# Side-chain changes in a nanobody against a gene transfer agent family protein

The nanobody covered a largely helical surface on its target, a gene transfer agent family protein from Hyphomicrobiales. Two helical stretches and the C-terminal tail formed this patch, which mixed nonpolar side chains with a few charged ones.

Target sequence: MANRYRGEASLETPDGALTLRLSLDALARLETAFNVETLGALTETLVGGDLTAHQLQTVLLEALVAGGDVDRPKAEARLRQIGTPLTLRQAYVDLMRATFAP

Starting binder sequence: EVQLVESGGGLVQPGGSLRLSCVGSGRFFRIAKVGWYRQAPGQEPEFLARITISGNTNYADSVKGRFTISRDLAKSTVYLQMDYLKPEDTAVYYCNAEVKFFEENAWGQGTQVTVSS

Residues were numbered sequentially along each chain, without an antibody numbering scheme. All structures were predicted, and all changes in binding were computed from them rather than measured.

In the binder's CDR1, R27 and F28 lay against target A101, R27 hydrogen-bonded to the backbone of target P102, and I31 touched target T43 and F100. In CDR2, I53 covered target G40, T43 and E44, while S54 hydrogen-bonded to that glutamate. In CDR3, F101 met target V47, Y92, V93 and M96, and F102 rested on target M96 and R97. Each variant was made by changing the best binder so far, termed the template.

1. Should the binder carry T52G, I53T and F102I, its affinity was predicted to fall. No reliable pose emerged. All three changes reduced side chains that had bordered target E44 or covered target G40, T43, M96 and R97, so lost packing was a plausible cause.

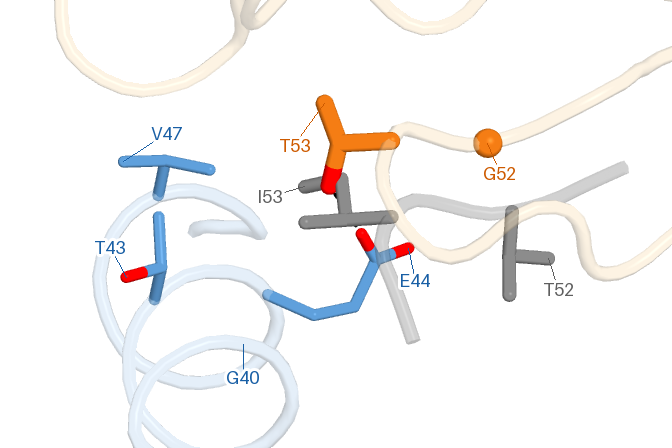
Binder I53T and T52G beside target G40, T43, E44 and V47, with old side chains gray, new ones orange and target residues blue. Each close-up shows one of several predicted models, with close polar atoms joined by dashes; the text counts only contacts that most of the models share.

2. After I53K and F102E, the binder was expected to hold the target more loosely than the template did. It could not be placed with confidence. Charged groups had replaced nonpolar contacts, and the cost of stripping water from them may have outweighed any attraction to target E44 and R97.

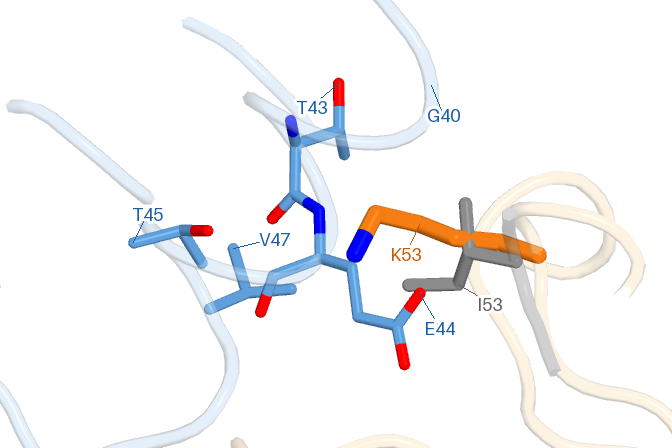
Binder I53K, laid onto the template's pose, near target G40, T43, E44, T45 and V47.

3. Judged against the template, the F28N, F101Q and F102Y variant had a looser modelled hold. Its position on the target was uncertain. Every change added polarity, and glutamine seemed poorly suited to the nonpolar patch of target V47, Y92, V93 and M96, although its effect was not isolated.

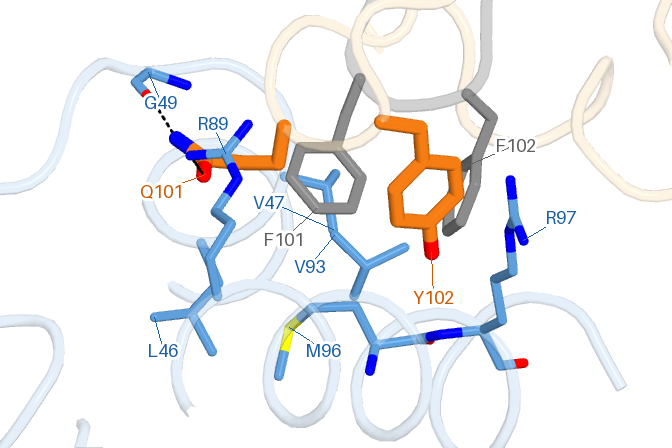
Binder F101Q and F102Y with target V47, R89, V93, M96 and R97.

4. When F28L, I53Y and F102S were introduced, the computed verdict for binding was essentially no change. The pose shifted: binder L28 reached target R97 as well as A101, binder Y53 kept only target T43, and binder S102 merely grazed the surface. Binder I31 also left target T43. New contacts may have compensated, including a hydrogen bond from binder T52 to target E44 and packing of binder K100 against target G48. The template was retained.

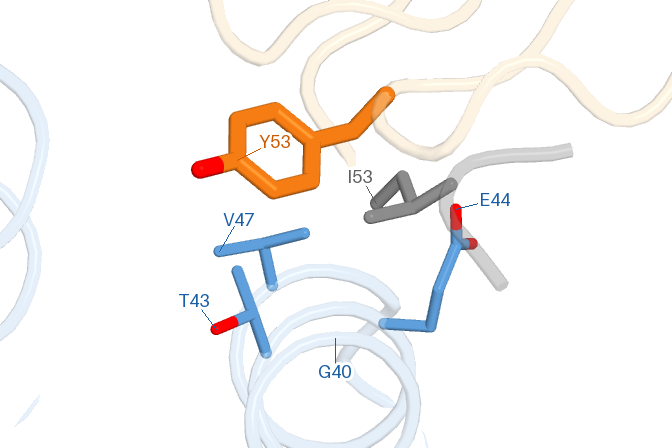
Binder I53Y beside target G40, T43, E44 and V47.

5. With R27L, I53F and F101M, the binder's predicted affinity fell. No dependable complex was obtained to explain why. The changes had replaced the arginine bonded to target P102 and reshaped the side chains facing both helical stretches, suggesting that nonpolar character alone was insufficient.

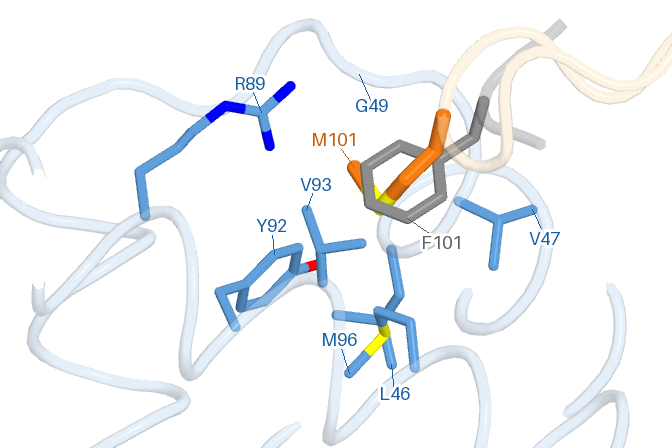
Binder F101M among target L46, V47, Y92, V93 and M96.

6. After T52M and I53L, the modelled grip was weaker than the template's. The new contacts could not be assigned. Methionine removed a hydroxyl near target E44, and leucine moved the branch point of a side chain that had fitted against target G40, T43 and E44; either could have mattered.

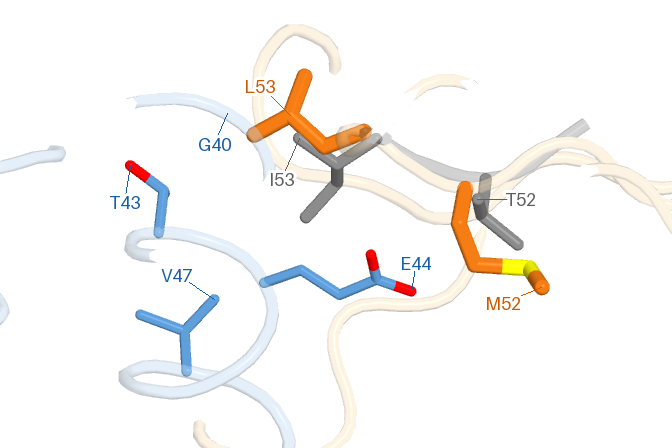
Binder I53L and T52M near target G40, T43, E44 and V47.

7. Relative to the template, the I31V and S54H variant's predicted hold was looser. Its pose remained unresolved. Valine offered less surface to target T43 and F100, while the bulkier histidine may have been unable to reproduce serine's hydrogen bonding to target E44.

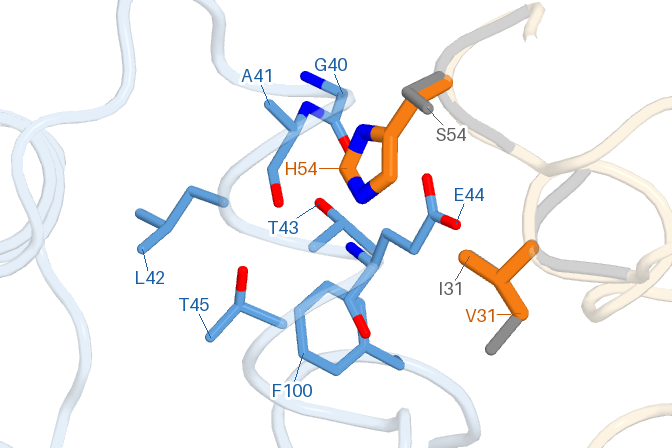
Binder I31V and S54H, superimposed on the template's pose, with target G40, T43, E44 and F100.

8. For T52I, F101Y and F102A, the computed verdict was impaired binding. No trustworthy arrangement was found. Possible costs included the hydroxyl lost near target E44, the hydroxyl added at the nonpolar patch around target V47, and the ring removed from target M96 and R97.

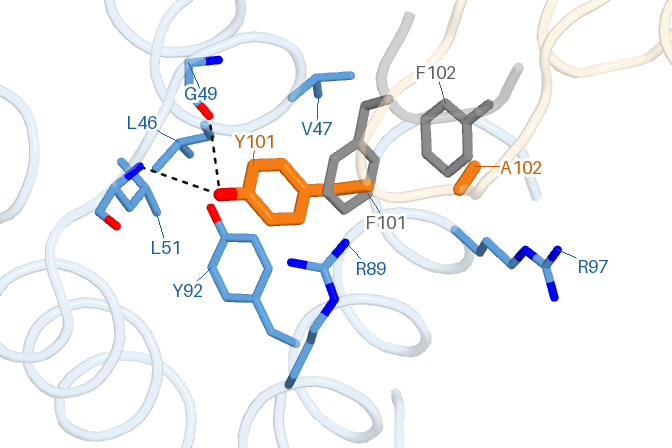
Binder F101Y and F102A with target L46, V47, R89, Y92 and R97.

9. Should the binder carry F28W, I53V and F102Y, its affinity was expected to decline. The changes enlarged the aromatic residues facing target A101, M96 and R97 and shortened the side chain over target T43. Without a credible pose, the contacts could not show which was responsible.

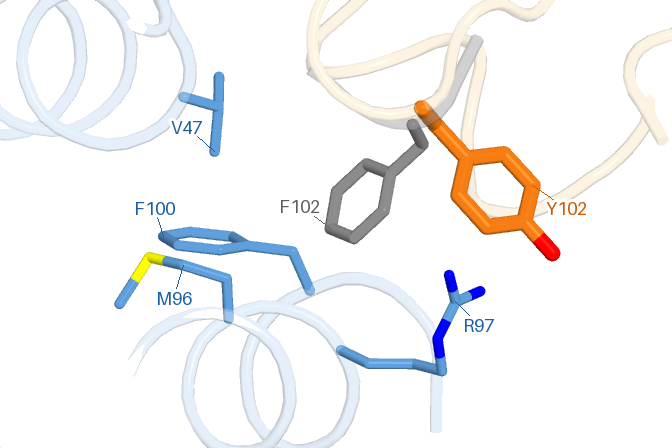
Binder F102Y, laid onto the template's pose, beside target V47, M96, R97 and F100.

10. After R30G and F101V, the binder was predicted to hold the target far more tightly than the template did. Binder V101 gave up target V93 but still touched V47, Y92 and M96, and its backbone hydrogen-bonded to that of target V47. Binder T52 gained a hydrogen bond to target E44, and binder V99 and K100 settled against target V47 and G48, respectively. The smaller valine may have let CDR3 sit closer. Binder position 30 made no stable contact before or after, but glycine could have contributed through loop conformation. This variant became the template.

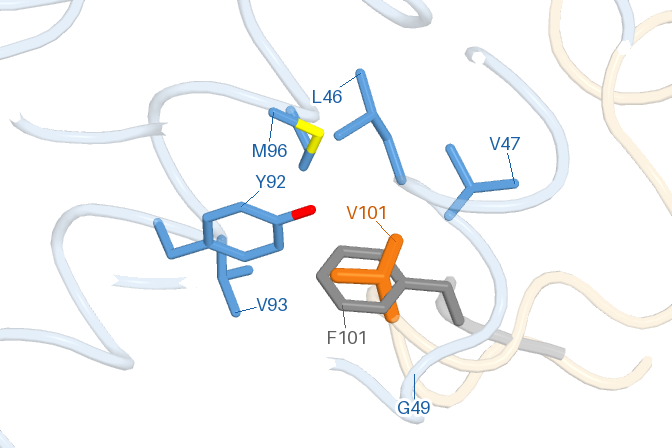
Binder F101V among target L46, V47, G49, Y92, V93 and M96.

11. Judged against the new template, the I31M, T52S and K100R variant had a looser computed hold. Binder M31 exchanged target T43 for V47, binder S52 kept the hydrogen bond to target E44 but lost the packing, and binder V99 left target V47. These losses apparently outweighed a new backbone hydrogen bond between binder R100 and target V47.

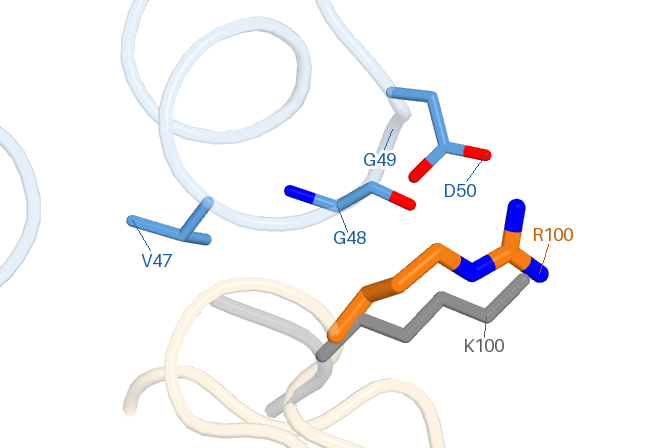
Binder K100R beside target V47, G48, G49 and D50.

12. When I31Y, I53R and V99N were introduced, the predicted verdict was severe impairment. The binder had no well-defined placement. Aliphatic residues that had lain against target T43, E44, V47 and F100 all became larger or more polar, which probably disrupted their close fit.

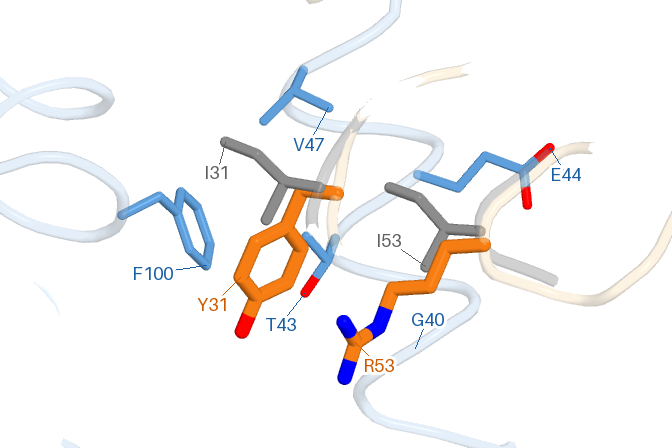
Binder I31Y and I53R, overlaid on the template's pose, with target G40, T43, E44, V47 and F100.

13. With R27K and S54Y, the binder's modelled affinity fell. Binder Y54 lay against target G40 and T43, without serine's hydrogen bonds to target E44. Binder K27 touched target A101 and bonded to the backbone of target P102, but approached the positive target R4. Both lost hydrogen bonding and charge repulsion could have contributed.

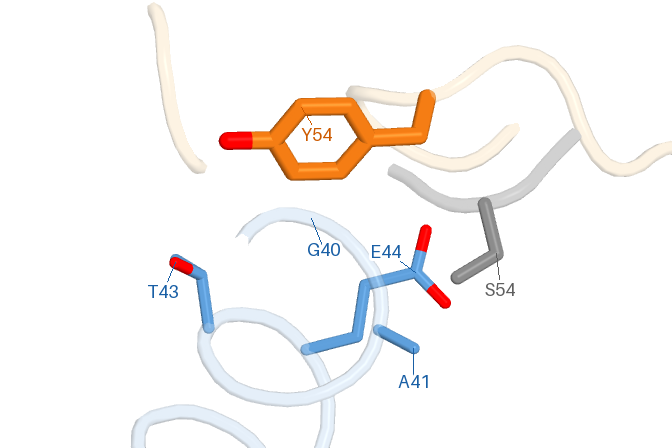
Binder S54Y near target G40, A41, T43 and E44.

14. After T52K, S54Y and K100E, the binder was expected to grip less tightly than the template. Binder K52 touched target E44 without forming a salt bridge, and binder Y54 rested on target G40 and A41, so neither retained hydrogen bonding to the glutamate. Binder E100 still met target G48 but sat near target D50, a probably repulsive pairing.

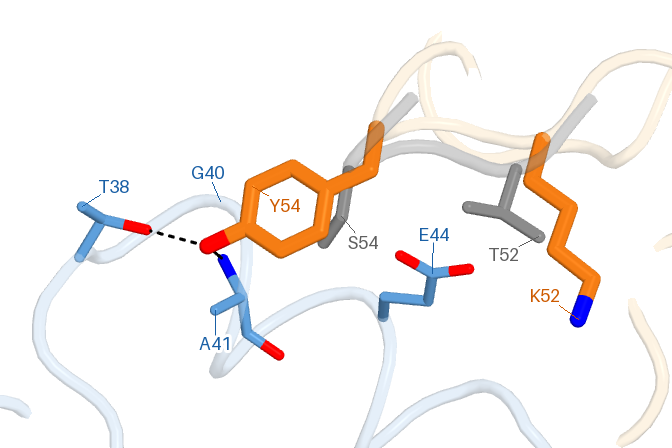
Binder S54Y and T52K with target T38, G40, A41 and E44.

15. Compared with the template, the F28I, I53V and N58D variant's predicted hold was firmer. The contacts did not explain this. Binder V53 met target T43 and E44 as isoleucine had, binder I28 only brushed target A101, binder D58 made no lasting contact, and binder V99 slackened against target V47. I53V had also appeared in variant 9, so its value could not be judged apart from its context. All three changes were carried forward.

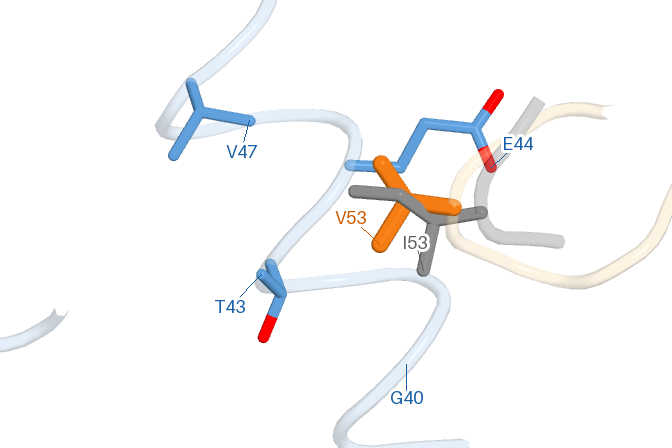
Binder I53V beside target G40, T43, E44 and V47.

16. For I28M, I31F and E103Q, the computed verdict was a large impairment. Binder M28 gained packing against target F100 and A101, and binder F31 kept isoleucine's partners, but binder V53 lost target T43. The larger ring may have crowded that shared surface. Binder Q103 also lacked the negative charge that had lain near target R89.

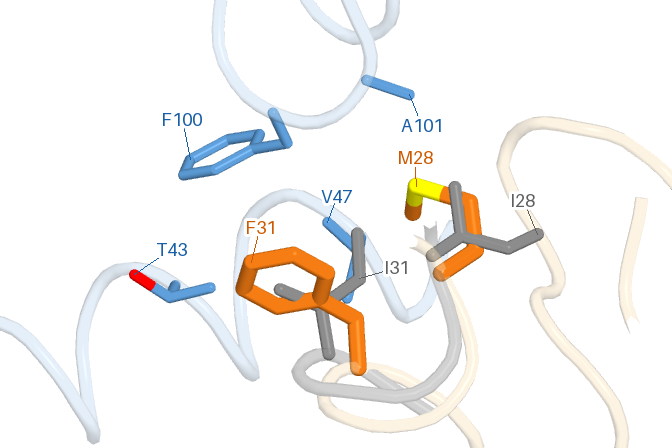
Binder I31F and I28M with target T43, V47, F100 and A101.

17. Should the binder carry T52I, F102L and E103L, its affinity was predicted to drop sharply. Binder I52 lacked the hydroxyl for target E44, and binder S54 also lost a hydrogen bond there. Binder L102 kept target R97 but lost V93 and M96, binder L103 no longer reached target R89, and binder I31 traded target T43 for A101. New contacts from binder V53, including a backbone hydrogen bond to target E44, evidently did not compensate.

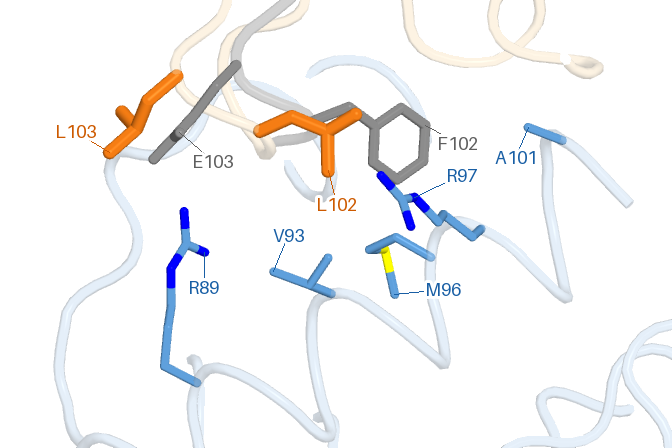
Binder F102L and E103L near target R89, V93, M96, R97 and A101.

18. After R27Q, I28F and V99I, the modelled binder held the target more tightly than the template did. The restored binder F28 spread across target R97, F100 and A101, whereas isoleucine had only skimmed A101. Binder Q27 met target P102 instead of A101, binder I99 remained marginal, and binder S54 lost its backbone hydrogen bond to target E44. The aromatic packing was a likely benefit, but perhaps depended on other changes, since the same phenylalanine had made no stable contact in variant 10. These changes were kept.

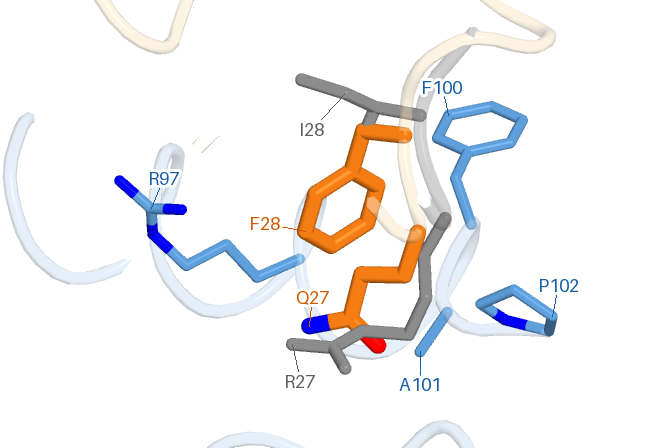
Binder R27Q and I28F with target R97, F100, A101 and P102.

Variant 18 was the best design overall, with a confidently modelled interface and far stronger predicted binding than the starting binder. It differed from that binder by R27Q, R30G, I53V, N58D, V99I and F101V.

Final binder sequence: EVQLVESGGGLVQPGGSLRLSCVGSGQFFGIAKVGWYRQAPGQEPEFLARITVSGNTDYADSVKGRFTISRDLAKSTVYLQMDYLKPEDTAVYYCNAEIKVFEENAWGQGTQVTVSS

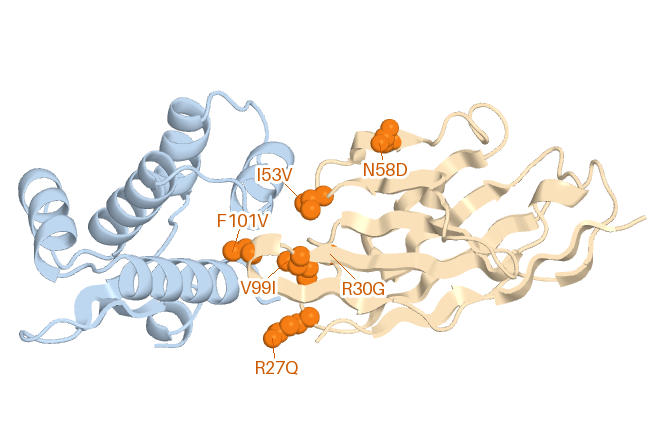
The whole final complex, with the target pale blue, the binder pale orange and side chains that differ from the start as orange spheres.

Because changes always came in groups, the preferences of single positions remained inferences. In CDR3, the predictions favored a compact valine at binder position 101, set against target V47, Y92 and M96 with a backbone hydrogen bond to V47. Beside it, binder F102 covered target V93, M96 and R97, binder K100 met target G48, and binder E103 formed a salt bridge with target R89 in the final model. In CDR2, they favored the small hydroxyl-bearing T52 and S54 as hydrogen-bond partners for target E44, with a β-branched nonpolar residue between them. In CDR1, they favored I31 against target T43, V47 and F100 and, in the final context, Q27 and F28 against the target's C-terminal end.

The predictions generally disfavored variants that put bulky residues in place of the CDR2 hydroxyls, enlarged binder position 31, charged the nonpolar contacts or brought like charges near target R4 or D50. Overall, they favored closely fitting nonpolar side chains over the helices, anchored by hydrogen bonds to target E44 and the backbone of target V47.